# Editing a minibinder against a Streptomyces transcriptional activator domain

The target was a Streptomyces protein containing a bacterial transcriptional activator domain, and the sequence used may represent only one domain of it.

Target sequence: MAAVGAALAHYRGPFAQGGGYLWADTVREHLGMKATDAALRLARQAEQVEASPRERDAVLTLLEHLGAIHPDHERLAQHAIRLYQACGRNDAARHTYTRLARHLSDLGLEPEPATQALNTPRTRQTR

The site was mostly helical, running from Lys34 to Ala46 and from Arg54 to Leu62, with nearby loops contributing. It mixed charged side chains with a nonpolar surface that included Leu42, Ala58 and Val59. The binder was a 63-residue design with four helices.

Starting binder: SSPFLKLLVLYNEYLKAKSYEEAMKNFYEIAKNDPEYMKIYKKIKSEKDLKDMMKAFEKYLGI

Backbone model:
Amino acid sequence: MAAVGAALAHYRGPFAQGGGYLWADTVREHLGMKATDAALRLARQAEQVEASPRERDAVLTLLEHLGAIHPDHERLAQHAIRLYQACGRNDAARHTYTRLARHLSDLGLEPEPATQALNTPRTRQTR
Amino acid sequence: SSPFLKLLVLYNEYLKAKSYEEAMKNFYEIAKNDPEYMKIYKKIKSEKDLKDMMKAFEKYLGI
């Protein structure tokens, strides 16, 4: 177990030297169910038509960090796939599906039908 | 649009910033053409206001 204290000791912002985005470095080991629940709420909001590309990118960054921590978390992957597709990043969406399916397969599981349905080719036109 | 999505965007800029002045410059560049971000930007009158707002958002995230 990486200690919570060690994660806090590595946090370098804000306004300390050591710039960059620190989600994976400072909070990786204690990003638990509460952070996952918050990310799922934000993802649902980012999937709305009025969410800006900047807002969708911010949520995708968060989902990518959480997906690295929880690689078999199907709901996180579903949201990431939908957001990648909304952004026209279909290769990233397929990679996300494939990674999830591999991790689930290691557990003797398959993705849910709803998740499998997301792994279909999308047209480039969004409506 | 959701204020929490906007706070996430600003939080990412906050984490990257090397100073209060840089954070506020980056916030303004986002807010200058977006009235909803401008509402948030205008609430920040000091470095303490910024840190209080971002700390509250961290609690929302569970960090």
């Amino acid at each position: 177990m990486a200690a919570v204290g060690a994660a806090l000791a590595h946090y370098r912002g804000p306004f300390a030297q050591g710039g960059g985005y620190l989600w994976a470095d400072t909070v990786r080991e204690h990003l638990g169910m509460k952070a996952t629940d918050a990310a799922l709420r934000l993802a649902r909001q980012a999937e709305q038509v009025e969410a800006s590309p900047r807002e969708r990118d911010a949520v995708l960054t968060l989902l990518e960090h959480l997906g690295a921590i929880h690689p078999d978390h199907e709901r996180l992957a579903q949201h990431a796939i939908r957001l990648y597709q909304a952004c026209g990043r279909n290769d990233a969406a397929r990679h996300t599906y494939t990674r999830l399916a591999r991790h689930l397969s290691d557990l003797g599981l398959e993705p849910e039908p709803a998740t499998q349905a997301l792994n279909t080719p999308r047209t480039r036109q969004t409506r | 649009s959701s204020p929490f999505l906007k706070l996430l965007v600003l939080y990412n800029e906050y984490l990257k910033a090397k100073s209060y002045e840089e954070a506020m410059k980056n916030f303004y560049e986002i807010a200058k053409n977006d009235p909803e971000y401008m509402k948030i930007y205008k609430k920040i009158k000091s470095e303490k206001d910024l840190k209080d707002m971002m700390k509250a958002f961290e609690k929302y995230l569970g960090i």

All structures and outcomes here were computed from models of the interface, and none was measured. Each trial made one edit to the best design so far, called the template.

## 1. p.Lys51Asn

Binder Lys51, in helix 4, rested against target Phe15. The p.Lys51Asn variant was predicted to bind about as well as the template and was not kept. The shorter asparagine had no consistent target contact, suggesting that the packing on Phe15 contributed little.

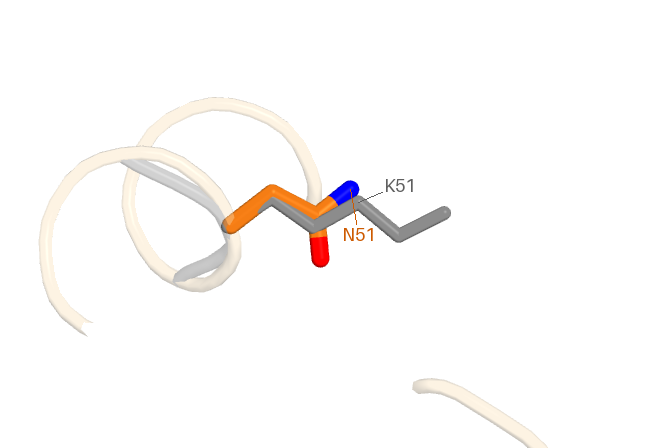
The p.Lys51Asn edit, with no target residue near enough to draw; close-ups show old side chains in gray, new ones in orange and target residues in blue. Only one of the repeated predictions is pictured each time, with dashes for its possible hydrogen bonds; the discussion ignores those that don't recur across predictions.

## 2. p.Phe4Pro

Binder Phe4, early in helix 1, only grazed target Leu42. Set against the template, p.Phe4Pro had superior predicted binding and became the new template.

Pro4 lightly touched target Leu42 and Gln45, hardly enough to explain the gain. Proline is often tolerated in a helix's first turn, and its rigid backbone may have steadied this end of the binder.

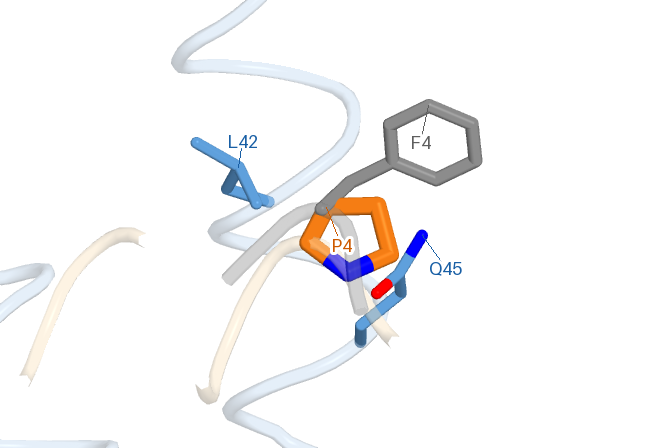
The p.Phe4Pro edit beside target Leu42 and Gln45.

## 3. p.Val9Tyr

Binder Val9, in helix 1, packed against target Arg54 and Glu55. Predicted affinity for p.Val9Tyr declined from that of the template.

Tyr9 contacted target Arg54 and Ala58 but not Glu55, and binder Ile30 lost its packing on Arg54. The ring was probably too bulky for a space that suited valine.

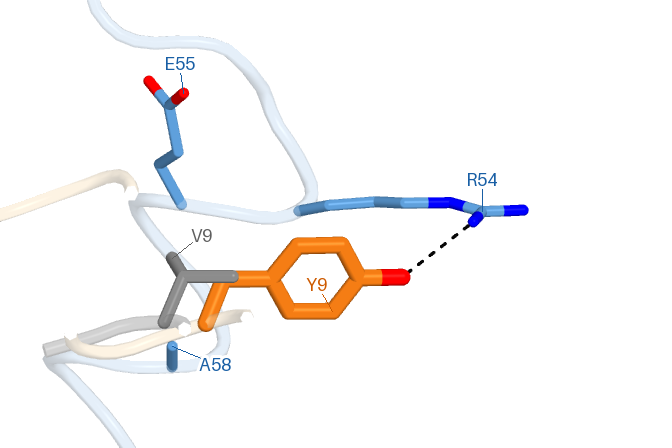
The p.Val9Tyr edit with target Arg54, Glu55 and Ala58.

## 4. p.Leu15Asn

Binder Leu15, in helix 1, had no persistent target contact in this template. The p.Leu15Asn variant was no different in predicted binding, so the template stayed.

Asn15 brushed target Tyr21, and binder Ser1 picked up a contact with target Glu50. Both were apparently too peripheral to matter.

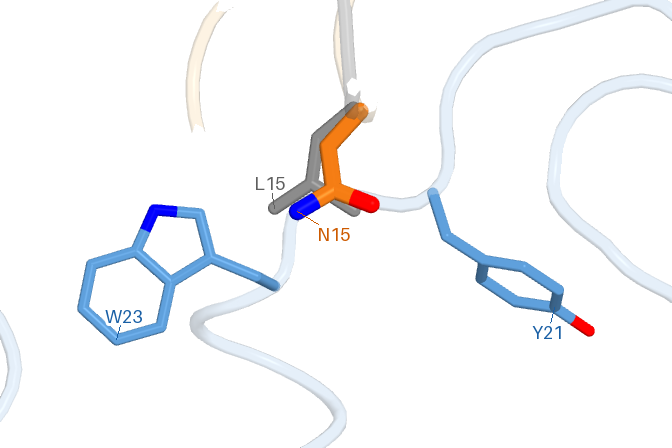
The p.Leu15Asn edit near target Tyr21 and Trp23.

## 5. p.Tyr37Ala

Binder Tyr37, in helix 3, hydrogen-bonded to target Glu55. Compared with the template, p.Tyr37Ala showed inferior binding in the model.

Ala37 made no lasting target contact, and binder Asp34 now lay close to Glu55. Trading a hydrogen-bond donor for a nearby negative charge was likely unfavorable for that carboxylate.

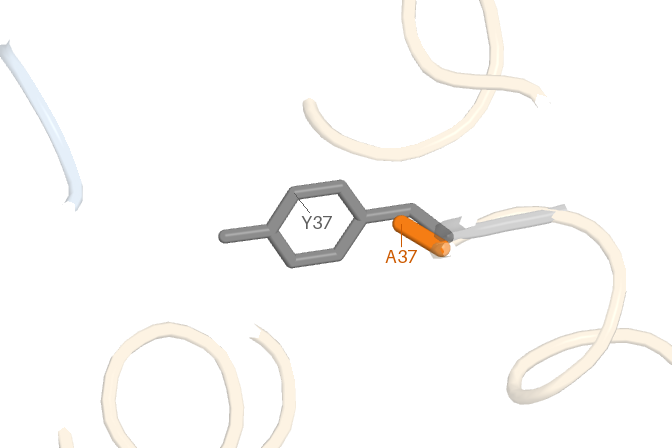
The p.Tyr37Ala edit, with no target residue close enough to show.

## 6. p.Lys6Asp

Binder Lys6, in helix 1, formed a salt bridge with target Glu55. Predicted affinity for p.Lys6Asp fell far below the template's.

The variant could not be placed on the target with confidence, so its contacts were unknown. The likely cause was charge reversal, which would replace attraction to Glu55 with repulsion.

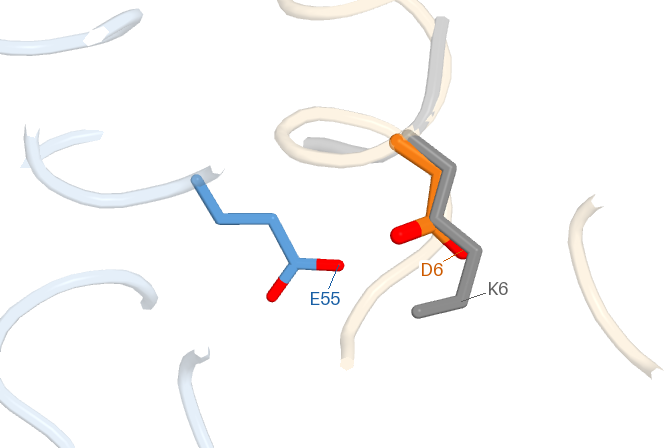
The p.Lys6Asp variant laid onto the earlier design's pose, beside target Glu55.

## 7. p.Lys16Phe

Binder Lys16, in helix 1, made no regular contact with the target. The p.Lys16Phe variant was predicted to be a weaker binder than the template.

Phe16 found no steady partner either, although binder Ile63 gained packing on target Trp23. These contacts did not explain the decline.

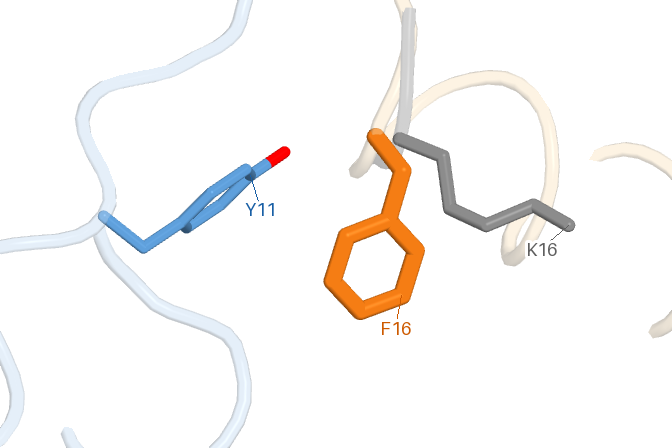
The p.Lys16Phe edit near target Tyr11.

## 8. p.Leu15Met

This edit returned to binder Leu15, which lacked a stable target contact. Against the template, the computed binding of p.Leu15Met was inferior.

Met15 reached target Trp23, so the design gained a nonpolar contact and still lost ground. The contacts left it unclear why methionine fared worse here than asparagine.

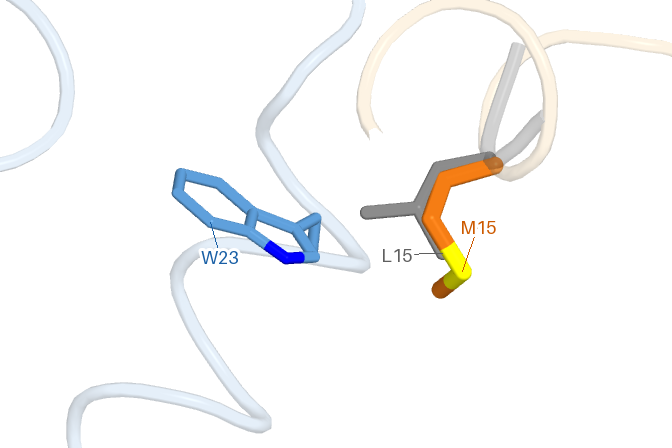
The p.Leu15Met edit beside target Trp23.

## 9. p.Leu5Phe

Binder Leu5, in helix 1, nestled among target Leu42, Gln45, Ala46 and Glu55. Predicted affinity for p.Leu5Phe dropped steeply from the template.

Phe5 kept those neighbors and added target Val59. Binder Val9 gained packing on target Ala58, and binder Leu15 gained a backbone hydrogen bond involving target Tyr11, but binder Tyr60 lost target Leu42. The rigid ring probably fitted the pocket poorly and shifted the binder.

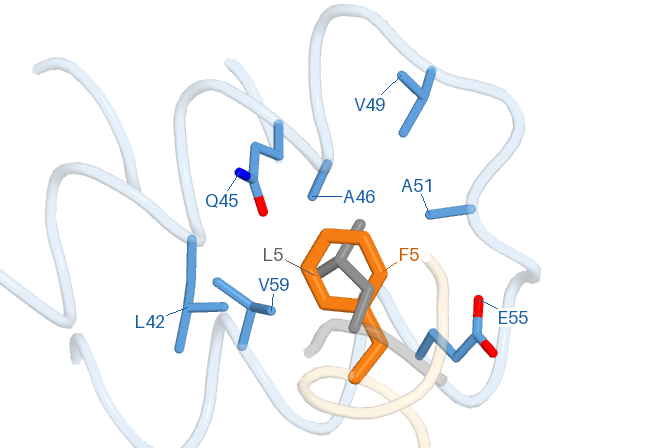
The p.Leu5Phe edit among target Leu42, Gln45, Ala46, Glu55 and Val59.

## 10. p.Ile30Lys

Binder Ile30, in helix 2, lay against target Arg54. The p.Ile30Lys variant was predicted to bind far more weakly than the template.

Lys30 still packed on Arg54 but brought a positive charge close to it, and binder Tyr37 lost its hydrogen bond to target Glu55. Repulsion probably disturbed an area where uncharged isoleucine had sat comfortably.

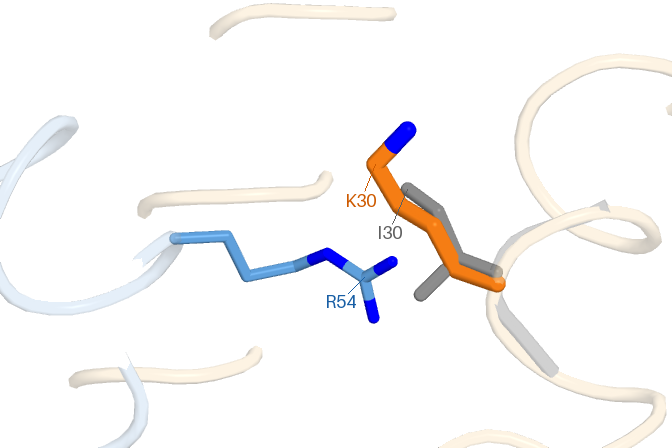
The p.Ile30Lys edit next to target Arg54.

## 11. p.Asn12Gln

Binder Asn12, in helix 1, made only glancing contact with target Ala58 and Thr61. When p.Asn12Gln was set against the template, its predicted binding was superior, and it was carried forward alongside Pro4.

Gln12 packed on both residues and hydrogen-bonded to the backbone of Ala58. Its extra methylene apparently gave the same amide group the reach it needed.

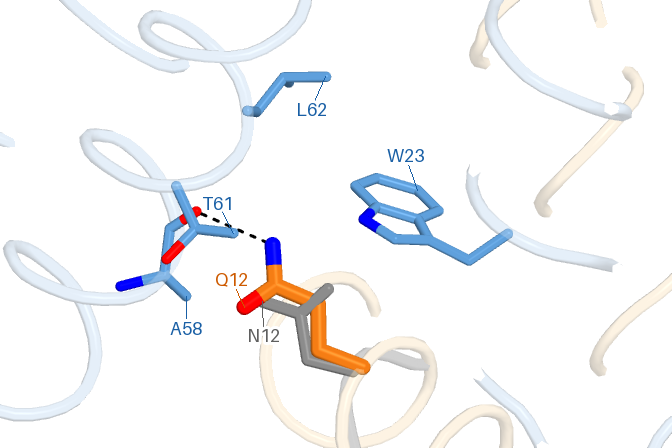
The p.Asn12Gln edit with target Trp23, Ala58, Thr61 and Leu62.

## 12. p.Ser19Tyr

Binder Ser19, in a loop, just brushed target Phe15. Modelled affinity for p.Ser19Tyr declined from the new template.

Tyr19 touched Phe15 just as lightly, while binder Leu8, Tyr37 and Tyr60 lost their contacts with target Leu62, Glu55 and Leu42, respectively. The larger residue may have shifted the loop and, through it, the helices.

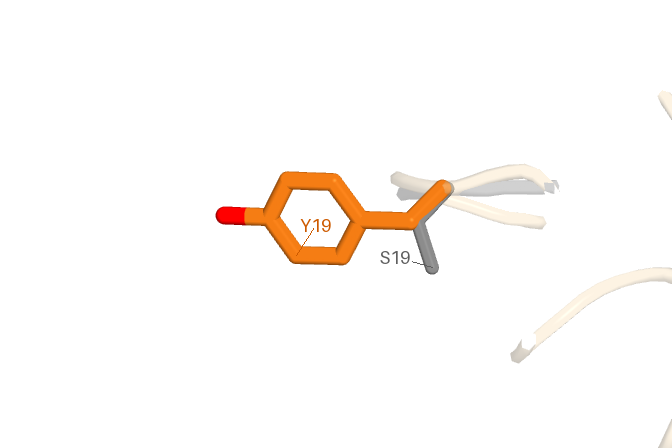
The p.Ser19Tyr edit, with no target residue within drawing range.

## 13. p.Ile30Lys

This edit was repeated on the template containing Gln12, where binder Ile30 still packed against target Arg54. The variant was predicted to be a weaker binder than the template.

Lys30 again sat near the like-charged Arg54, and the hydrogen bond from binder Tyr37 to target Glu55 again disappeared. Peripheral contacts also rearranged, with binder Leu15 moving from target Trp23 to Tyr11. The recurrence supported charge repulsion as the cause.

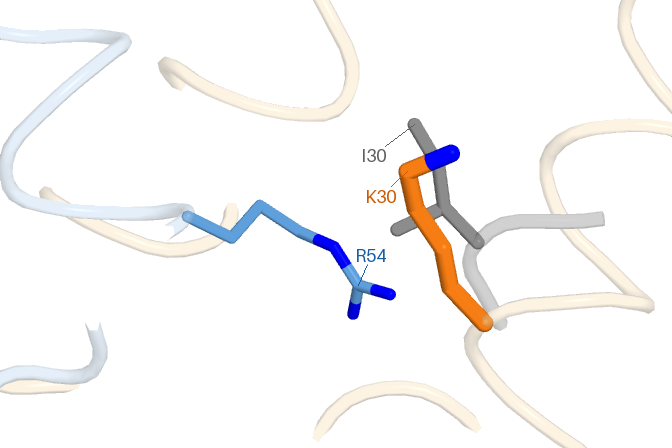
The p.Ile30Lys edit and target Arg54.

## 14. p.Leu5Phe

Binder Leu5 still lay among target Leu42, Gln45, Ala46 and Glu55. Compared with the current template, p.Leu5Phe had inferior predicted binding, though by less than in trial 9.

Phe5 additionally touched target Ala51 and Val59, and binder Leu15 gained packing on target Tyr11. In both backgrounds, the fit of leucine seemed to count for more than the wider reach of phenylalanine.

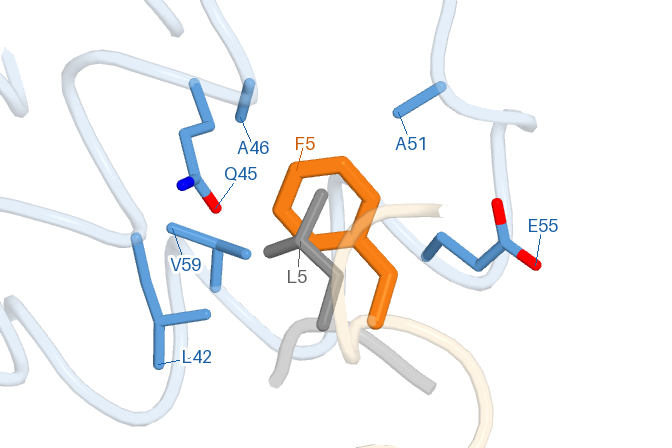
The p.Leu5Phe edit surrounded by target Leu42, Gln45, Ala46, Ala51, Glu55 and Val59.

## 15. p.Tyr60Phe

Binder Tyr60, in helix 4, leaned on target Leu42. Predicted affinity for p.Tyr60Phe showed no real departure from the template, which was retained.

Phe60 preserved the packing on Leu42. The ring therefore appeared to provide the contact, with the hydroxyl adding little.

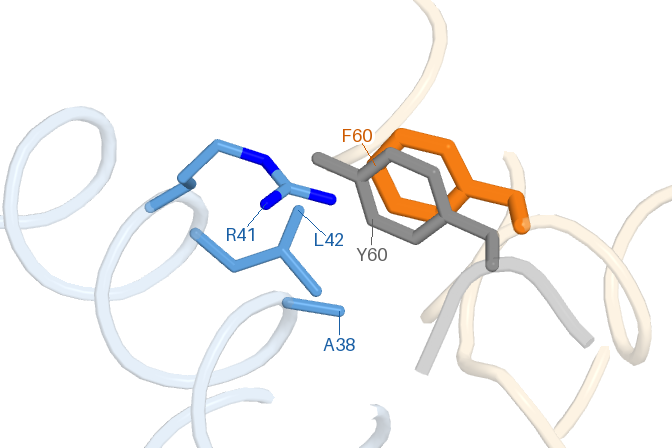
The p.Tyr60Phe edit beside target Ala38, Arg41 and Leu42.

## 16. p.Tyr37Ser

Binder Tyr37 was hydrogen-bonded to target Glu55 in this template too. The p.Tyr37Ser variant was expected to bind more weakly than the template.

Ser37 had no dependable target contact, and binder Asp34 approached Glu55, just as with alanine. A hydroxyl alone was apparently insufficient without tyrosine's length to deliver it.

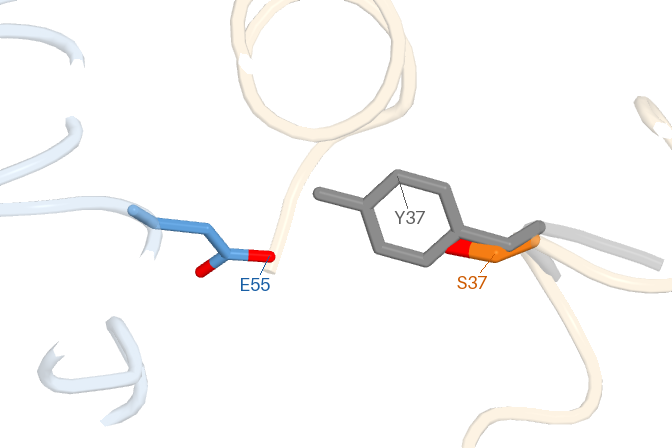
The p.Tyr37Ser edit and target Glu55.

## 17. p.Ala17His

Binder Ala17, in a loop, skimmed target Pro14 and Phe15. In the computed comparison, binding of p.Ala17His was indistinguishable from the template's, and the edit was not adopted.

His17 grazed target Gly13 and Pro14, while binder Ile63 lost contact with target His30. This edge of the interface seemed to have room for a larger residue without rewarding it.

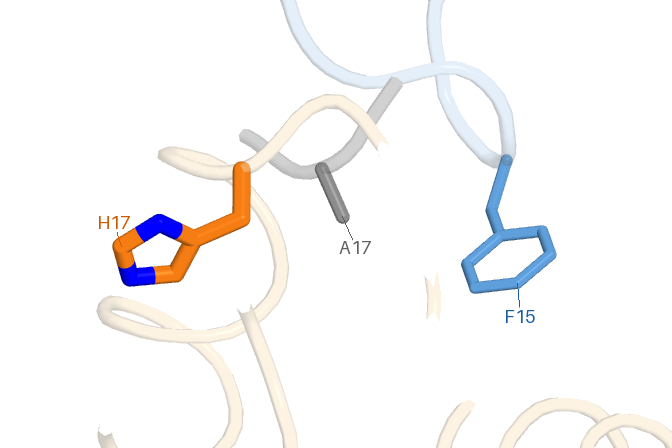
The p.Ala17His edit near target Phe15.

## 18. p.Lys51Asn

Binder Lys51 still rested on target Phe15, now in a template carrying Pro4 and Gln12. Predicted affinity for p.Lys51Asn improved on the template, and the edit was carried forward.

Asn51 again made no consistent target contact, so the contacts did not explain the gain. Since the same edit was neutral in trial 1, its benefit may have depended on the earlier changes.

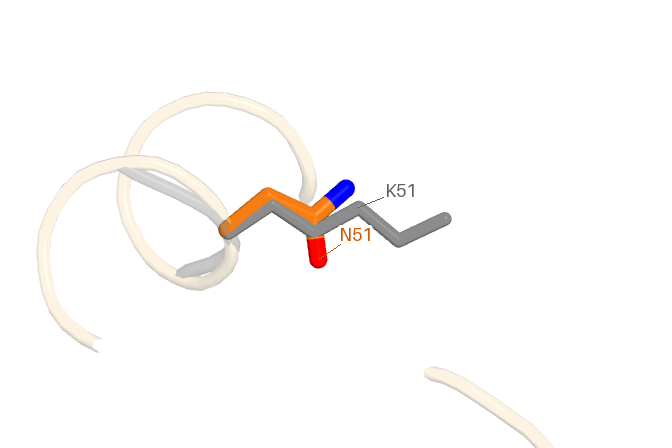
The p.Lys51Asn edit, with no target residue close enough to appear.

## 19. p.Val9His

Binder Val9 sat against target Arg54 and Glu55. The p.Val9His variant was predicted to be a far weaker binder than the template.

His9 kept only the Arg54 contact, and binder Tyr37 lost its hydrogen bond to Glu55. Like tyrosine, histidine probably crowded this spot with its ring and disturbed neighboring interactions.

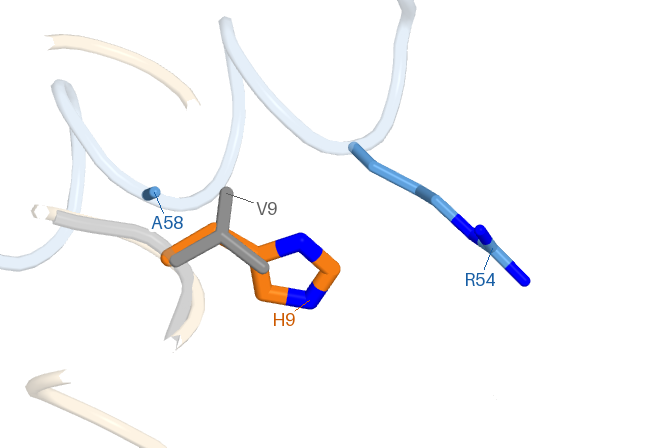
The p.Val9His edit with target Arg54 and Ala58.

## What this target wants from a binder

The best design combined p.Phe4Pro, p.Asn12Gln and p.Lys51Asn. It had a confidently modelled interface and was predicted to bind far better than the starting design.

Final binder: SSPPLKLLVLYQEYLKAKSYEEAMKNFYEIAKNDPEYMKIYKKIKSEKDLNDMMKAFEKYLGI

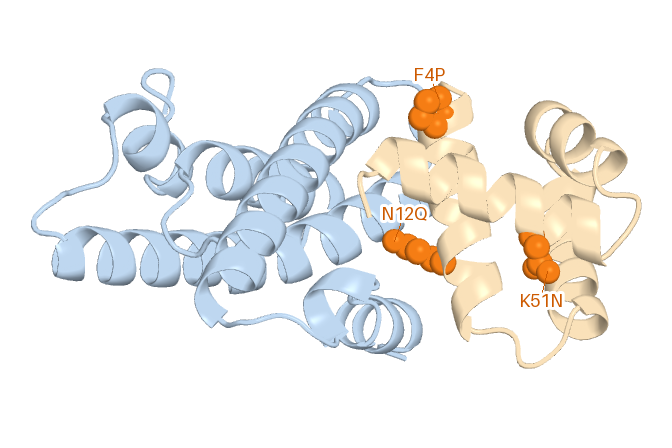
The final complex, with the target in pale blue, the binder in pale orange and side chains that differ from the start as orange spheres.

Binder helix 1 carried most of the interface. The predictions favored leucine at position 5 in the pocket by target Leu42 and Ala46, compact valine at 9 against target Arg54 and Glu55, and glutamine at 12 to reach the backbone of target Ala58. Binder Leu8 covered target Ala58, Val59 and Leu62, though it was never varied.

Around target Glu55, the models favored a positive charge at binder position 6 and tyrosine's long hydrogen-bond donor at 37. Uncharged isoleucine at 30 suited target Arg54, and either tyrosine or phenylalanine at 60 suited target Leu42. Pro4 and Asn51 were also favored, for less clear reasons. Untested hydrogen bonds completed the interface, from binder Ser1 to target Glu55, from binder Ser2 to target Gln45, and between the backbones of binder Leu61 and target Ala35.

The predictions disfavored aromatic rings at binder positions 5 and 9, short side chains at 37, and larger nonpolar or aromatic residues tried at the margins (Phe16 and Tyr19), as well as methionine at 15. They also argued against like charges facing target Arg54 or Glu55, and against treating extra contacts as evidence of a better fit.